The surface this binder covers takes in an extended strand near the start of the target chain, the helix that follows it, and the chain's far end. The target is a PucR C-terminal helix-turn-helix domain-containing protein from Actinomycetes, and the binder is an 84-residue minibinder. Every structure and verdict here comes from computation, not from measured binding.

Target sequence: MPRGTSEVVPVTDRLPEVLLGASPEVAAVLVERTVGPILSQPPHLAAVLLETLRALITHHGSPTHAAEQLFCHRNTVIYRMRQIEQLTGRSLQDPRDRLLLTLGEMAAPVLAT

Starting binder, the first running best: HPRRLSEEEFERLIDEAIEPLERALRRGEEVLVFLTYGENEEMWFHFDKDGKMRTGSGRVVEPKRGESASELLKRYALELYRSQ

Computed backbone of the complex, before any changes:
Amino acid sequence: MPRGTSEVVPVTDRLPEVLLGASPEVAAVLVERTVGPILSQPPHLAAVLLETLRALITHHGSPTHAAEQLFCHRNTVIYRMRQIEQLTGRSLQDPRDRLLLTLGEMAAPVLAT
Amino acid sequence: HPRRLSEEEFERLIDEAIEPLERALRRGEEVLVFLTYGENEEMWFHFDKDGKMRTGSGRVVEPKRGESASELLKRYALELYRSQ
């Protein structure tokens, strides 16, 4: 969400966030086993990799479509995807790993509240 | 980015959520209120159909005597913002 945004939404539109908030111990394990290693990088690198991760998740692992969204070369996305996969031990070509990475990315902000 | 909303801007952000929240509660709807006050900085609250407010971690926030759900939201969100 952009800065300066308020939303009032039905709970049913945000069930993953509700689930993760109700289970903080599980949410912590998810973060540790997915995006935690990315978050442990220097802040600039962590931000770049998280932005790239979100684009890859949006585009179902497609570096081509993620590159279009990020306004960068496809090779840049592939390089960063390899960094994400090395850090997390998860493959963006595996739907189960994409699901876990999605949940971990969602869980990190929830734990901060 | 270090630029989070000022407290005054954040208070206005809360005020924007009040009417939609009150409308949802009149309809008996269970809702979430999200307040995004900086880059990757947000807080959110769950309101059940009776107007009971919970934090993102599920902790119940008790209203003061006579405090409406909207008044509770504003008081607690400002307190939380100031503590950060």

Q: Binder Glu30 and Leu32 make backbone hydrogen bonds to target Val11 and Val9, and Leu32 packs against Val11, Arg14 and Val18. What follows from Glu30 to Val with Leu32 to Met?

A: The variant is a poorer predicted binder and cannot be placed reliably. Flexible methionine may fit this patch less snugly, though either substitution could be responsible.

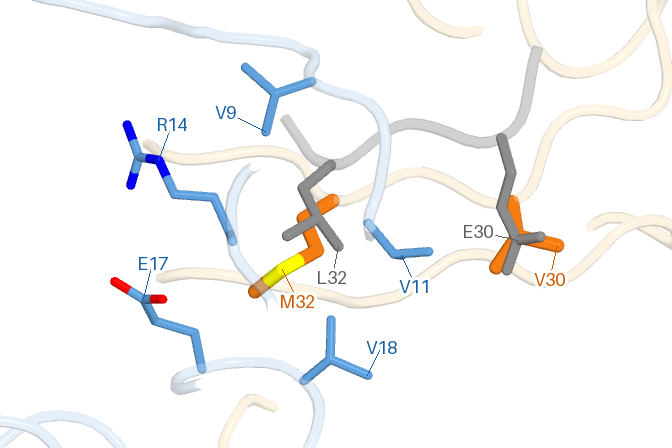
Leu32 to Met and Glu30 to Val near target Val9, Val11, Arg14 and Val18, with old side chains gray, new ones orange and target residues blue. Each close-up shows one of several predicted models, with close polar atoms joined by dashes; the text follows the consensus of the predictions, so the two can differ.

Q: At the same strand-pairing positions, what about Glu30 to Asp with Leu32 to Asn?

A: Predicted affinity decreases sharply, and the placement is uncertain. Both newcomers are short, polar and poor strand formers, which probably suits neither the pairing nor the target's valines.

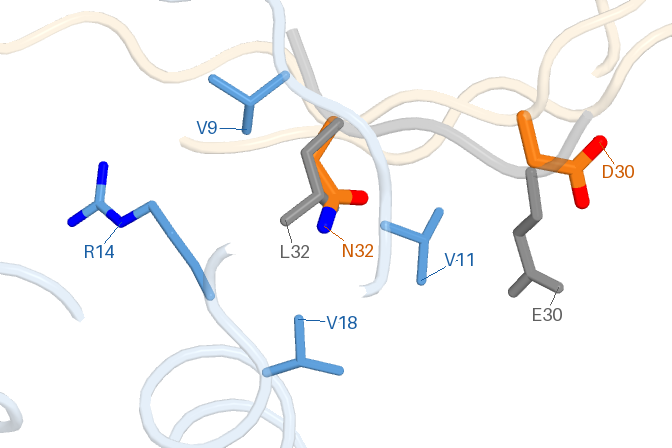
Leu32 to Asn and Glu30 to Asp near target Val9, Val11, Arg14 and Val18.

Q: Binder Arg3 makes a backbone hydrogen bond with target Arg3, and binder Ala17 grazes target Ser6 and Val8. How do Arg3 to Trp and Ala17 to Tyr fare?

A: They score far below the running best, with no dependable model of the complex. A ring at position 17 may crowd the target strand.

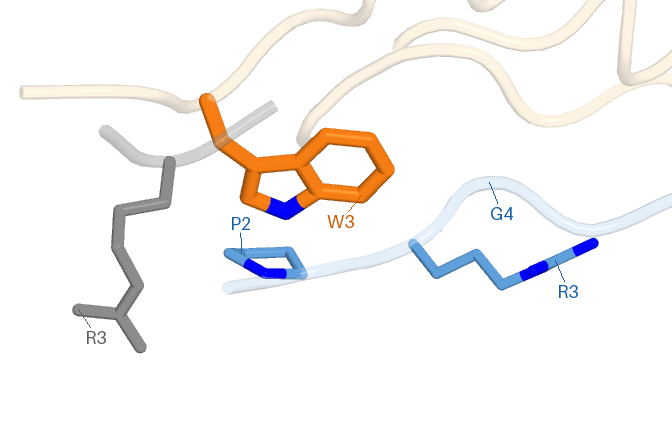
Arg3 to Trp beside target Pro2, Arg3 and Gly4.

Q: Binder Leu5 rests on target Arg3 and Gly4, Pro20 on Val8, and Thr36 on Met1 and Pro2 while pairing with Gly4 and Thr5. What of Leu5 to Asn, Pro20 to Gln and Thr36 to Leu?

A: The set is computed to be unfavorable, and its binding mode is unresolved. Losing nonpolar cover and a strand-favoring threonine may both contribute.

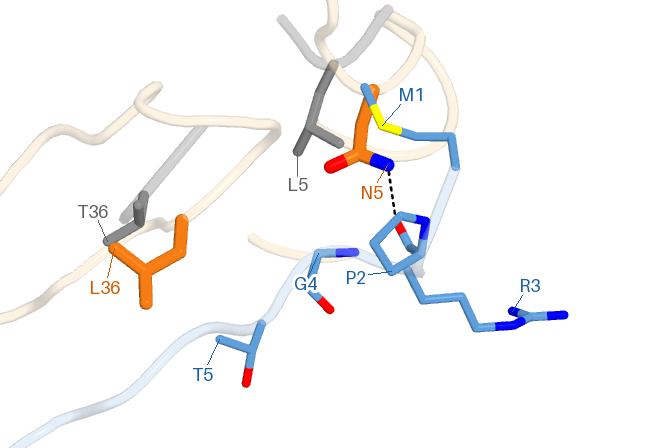
Thr36 to Leu and Leu5 to Asn along target Met1 through Thr5.

Q: Binder Arg3 lies near the like charge of target Arg3. What does Arg3 to Glu do alone?

A: It is predicted to be neutral and is not kept. The backbone hydrogen bond persists without a salt bridge forming, so charge seems to matter little here.

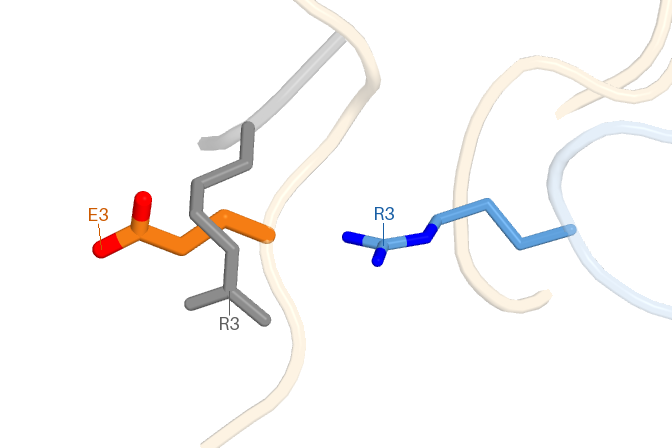
Arg3 to Glu beside target Arg3.

Q: Binder Glu39 has no steady partner, and His46 only brushes target Val11. What happens with Glu39 to Pro and His46 to Arg?

A: Predicted affinity increases, and this variant becomes the running best. Pro39 makes a backbone hydrogen bond to target Arg54, while Arg46 skims Val11 and Val18. Binder Leu13 and Leu35 gain contacts with target Ser6, though Leu5 loses its packing. Proline may steady its loop, but the credit cannot be divided.

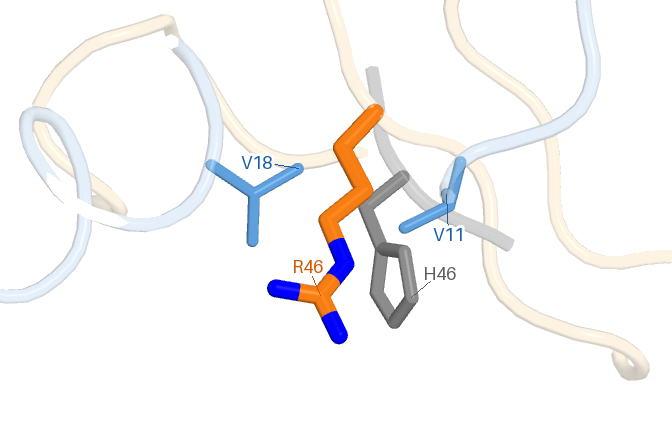
His46 to Arg near target Val11 and Val18.

Q: Binder Leu21 grazes target Val8, Val31 packs on Val8 and Val9, and Gly56 makes a backbone hydrogen bond to Thr113. How do Leu21 to Val, Val31 to Ala and Gly56 to Asp compare?

A: The variant is a much poorer predicted binder, with no trustworthy placement. Smaller side chains may leave Val8 underpacked, and aspartate may sit badly near the target's terminal carboxylate.

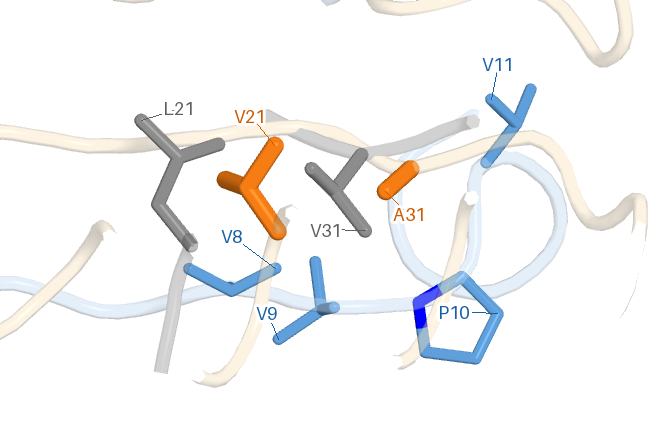
Val31 to Ala and Leu21 to Val along target Val8 through Val11.

Q: Binder Leu13 covers target Gly4 through Ser6, and Trp44 lies against Glu17 and Val110. What comes of Leu13 to Ser with Trp44 to His?

A: The pair scores level with the running best, which stays. Ser13 retains a backbone hydrogen bond to Ser6, and His44 still packs on Val110. New packing by binder Val33 and Arg46 may offset the contacts lost.

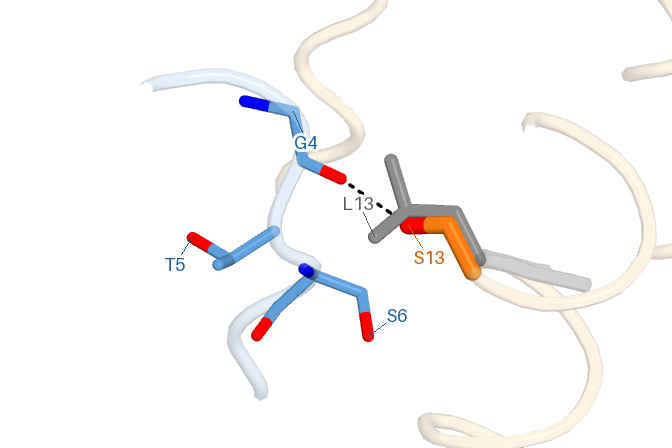
Leu13 to Ser beside target Gly4, Thr5 and Ser6.

Q: In the running best, binder Arg3 only just reaches target Met1. What does Arg3 to Glu do in this setting?

A: Predicted affinity is essentially unchanged, so arginine remains. Glu3 makes a backbone hydrogen bond to target Arg3 and binder Leu5 packs again, but contacts with target Ser6 and Glu17 fade, apparently an even trade.

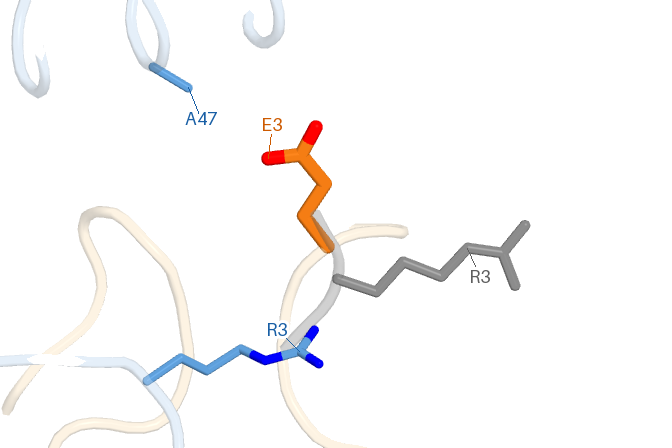
Arg3 to Glu with target Arg3 and Ala47.

Q: Binder Phe34 pairs its backbone with target Glu7 and lays its ring against Val9, Arg14 and Glu17. What is the effect of Phe34 to Leu?

A: It is predicted to be beneficial and is carried forward. Leu34 keeps the pairing and packs on Glu7 instead. Binder Leu32 now packs on Val9, and Trp44 reaches Pro109 and Thr113, suggesting that the neighbors settle differently around leucine.

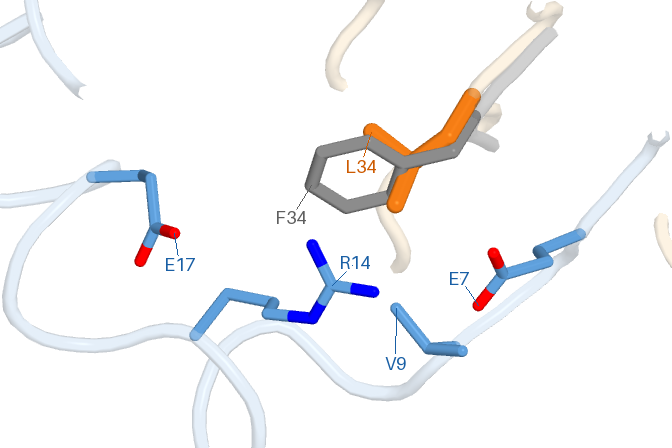
Phe34 to Leu among target Glu7, Val9, Arg14 and Glu17.

Q: Binder Leu34 now rests on target Glu7, while Gly56 hovers near Gly21, Val110 and Thr113. How does Leu34 to Phe with Gly56 to Ala turn out?

A: This is a better predicted binder and the new running best. Phe34 recovers its earlier contacts, and Ala56 packs on Val110 with a backbone hydrogen bond to Thr113. Only Ala56 distinguishes it from the earlier running best with Phe34, so the added methyl group probably supplies the gain.

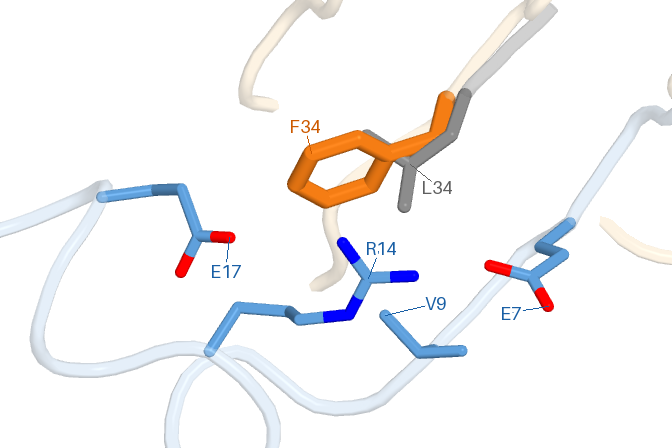
Leu34 to Phe among target Glu7, Val9, Arg14 and Glu17.

Q: Binder Glu30 packs on target Val11, and Thr55 on Thr113. What about Glu30 to Lys with Thr55 to Leu?

A: Together they are computed to be strongly unfavorable. Lys30 still packs on Val11 and pairs with its backbone, but Leu55 has no lasting contact and binder Leu32 leaves Val18. Losing the threonine's packing is a plausible cause, although it is not tested alone.

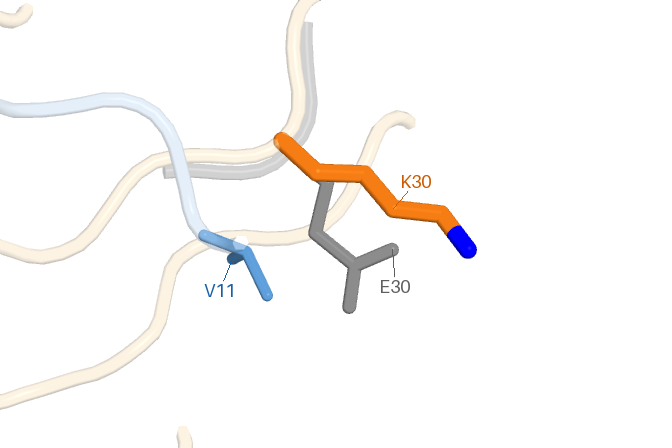
Glu30 to Lys beside target Val11.

Q: With binder Glu30 on target Val11 and Phe34 across Val9, Arg14 and Glu17, what do Glu30 to Met and Phe34 to Val bring?

A: Predicted affinity decreases steeply. Met30 holds on to Val11, but Val34 keeps only its backbone bond, perhaps being too short to pack as leucine or phenylalanine does. Contacts with target Leu50, Arg54 and Thr113 also vanish, despite a new salt bridge from binder Glu42 to Arg14.

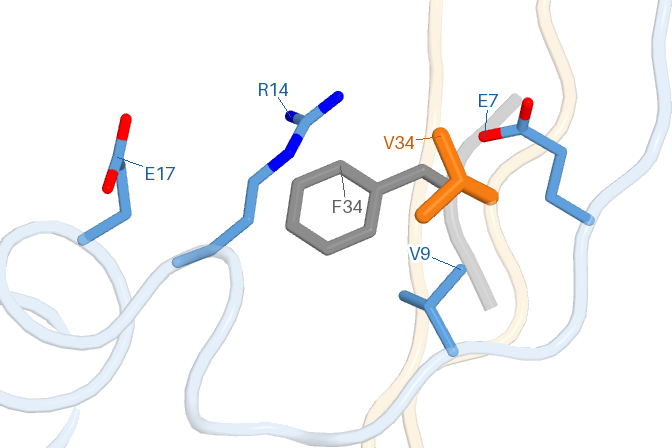
Phe34 to Val among target Glu7, Val9, Arg14 and Glu17.

Q: Binder Ala17 grazes target Ser6 and Val8, Val31 packs on Val8 and Val9, and Ser57 lightly touches Gly21, Pro24, Val110 and Thr113. What of Ala17 to Trp, Val31 to Ser and Ser57 to Thr?

A: The combination is predicted to be highly deleterious, and no reliable complex emerges. As before, bulk at 17 or a smaller residue at 31 may spoil the fit around Val8.

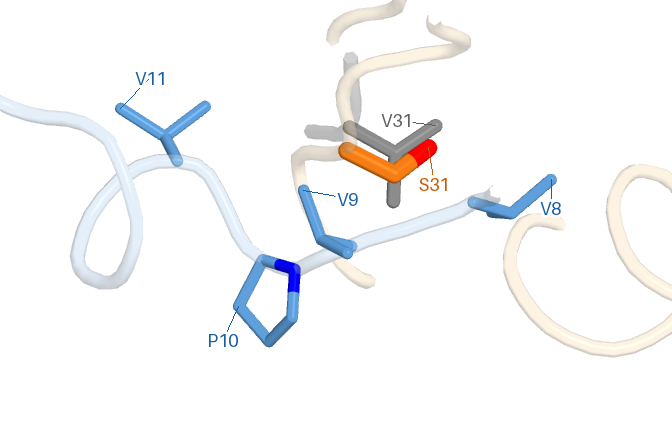
Val31 to Ser along target Val8 through Val11.

Q: Binder Arg46 lies on target Val11, Thr55 on Thr113, and Ala56 on Val110. How do Arg46 to Glu, Thr55 to Val and Ala56 to Gln fare?

A: The variant scores far below the running best. Glu46 still meets Val11, but Val55 loses Thr113 and Gln56 merely skims Gly21, Met106 and Val110. Glutamine may be too long here, and valine lacks threonine's hydroxyl.

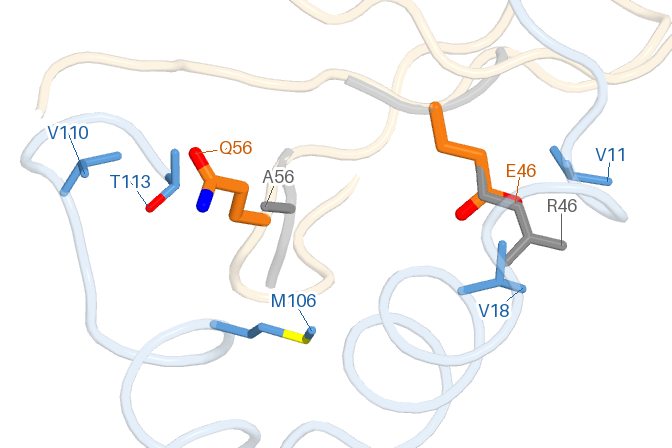
Ala56 to Gln and Arg46 to Glu near target Val11, Val18, Val110 and Thr113, with the old binder laid onto the new pose.

Q: Binder Phe34 covers target Val9, Arg14 and Glu17, and Arg46 touches Val11. What happens with Phe34 to Trp and Arg46 to Tyr?

A: The result is a much poorer predicted binder. Trp34 gives up Val9, and Tyr46 moves to Val18, which binder Leu32 vacates. Binder Pro39 and Asn40 also lose their contacts with Arg54 and Leu50, although Asn40 now bonds to Arg54. The larger rings may be shifting the binder.

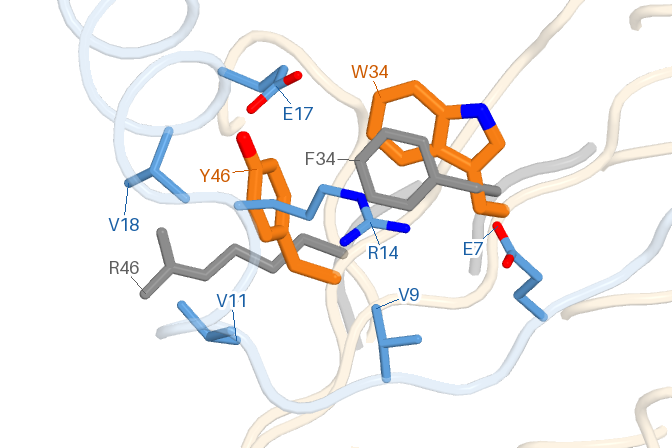
Phe34 to Trp and Arg46 to Tyr near target Val9, Val11, Arg14, Glu17 and Val18.

Q: Binder Arg3, Glu41 and Tyr76 all lack steady target contacts. What follows from Arg3 to Asn, Glu41 to Gly and Tyr76 to Phe?

A: The trio is computed to be favorable and is kept. Asn3 makes a backbone hydrogen bond to target Arg3, binder Pro2 packs on His44, and Val33 and Thr36 gain packing. Gly41 and Phe76 remain out of contact, and the contacts do not reveal which substitution helps.

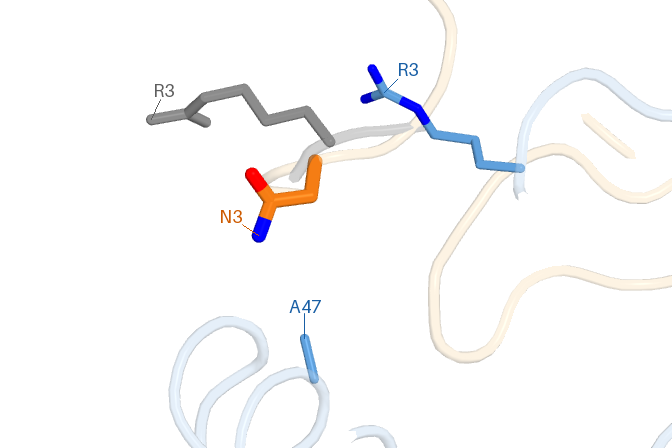
Arg3 to Asn with target Arg3 and Ala47.

That variant is the overall best, scoring far above the start with a confidently modelled interface. It carries Arg3 to Asn, Glu39 to Pro, Glu41 to Gly, His46 to Arg, Gly56 to Ala and Tyr76 to Phe.

Final binder: HPNRLSEEEFERLIDEAIEPLERALRRGEEVLVFLTYGPNGEMWFRFDKDGKMRTASGRVVEPKRGESASELLKRFALELYRSQ

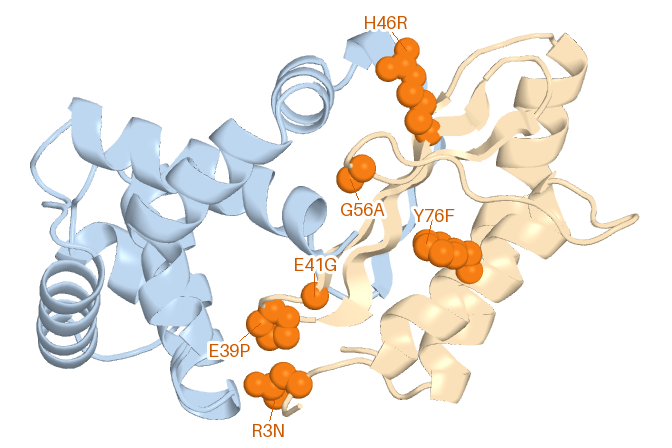
The final complex, with the target pale blue, the binder pale orange and side chains that differ from the start as orange spheres.

The predictions favor a binder whose residues 30 to 36 pair as a strand with target Gly4 through Val11. That strand does best with Glu30, nonpolar Val31 and Leu32 against the target's valines, phenylalanine or leucine at 34, and Thr36. Around it, the models favor Pro39 near target Arg54, Arg46 on Val11, Thr55 on Thr113, and a small alanine at 56 against Val110. Charge at binder position 3 seems unimportant.

The predictions disfavor rings at 17, smaller or polar residues at 31 and 32, valine or tryptophan at 34, nonpolar replacements at 55, and larger polar residues at 56. Each of these appears only alongside other substitutions, so the individual warnings remain inferences.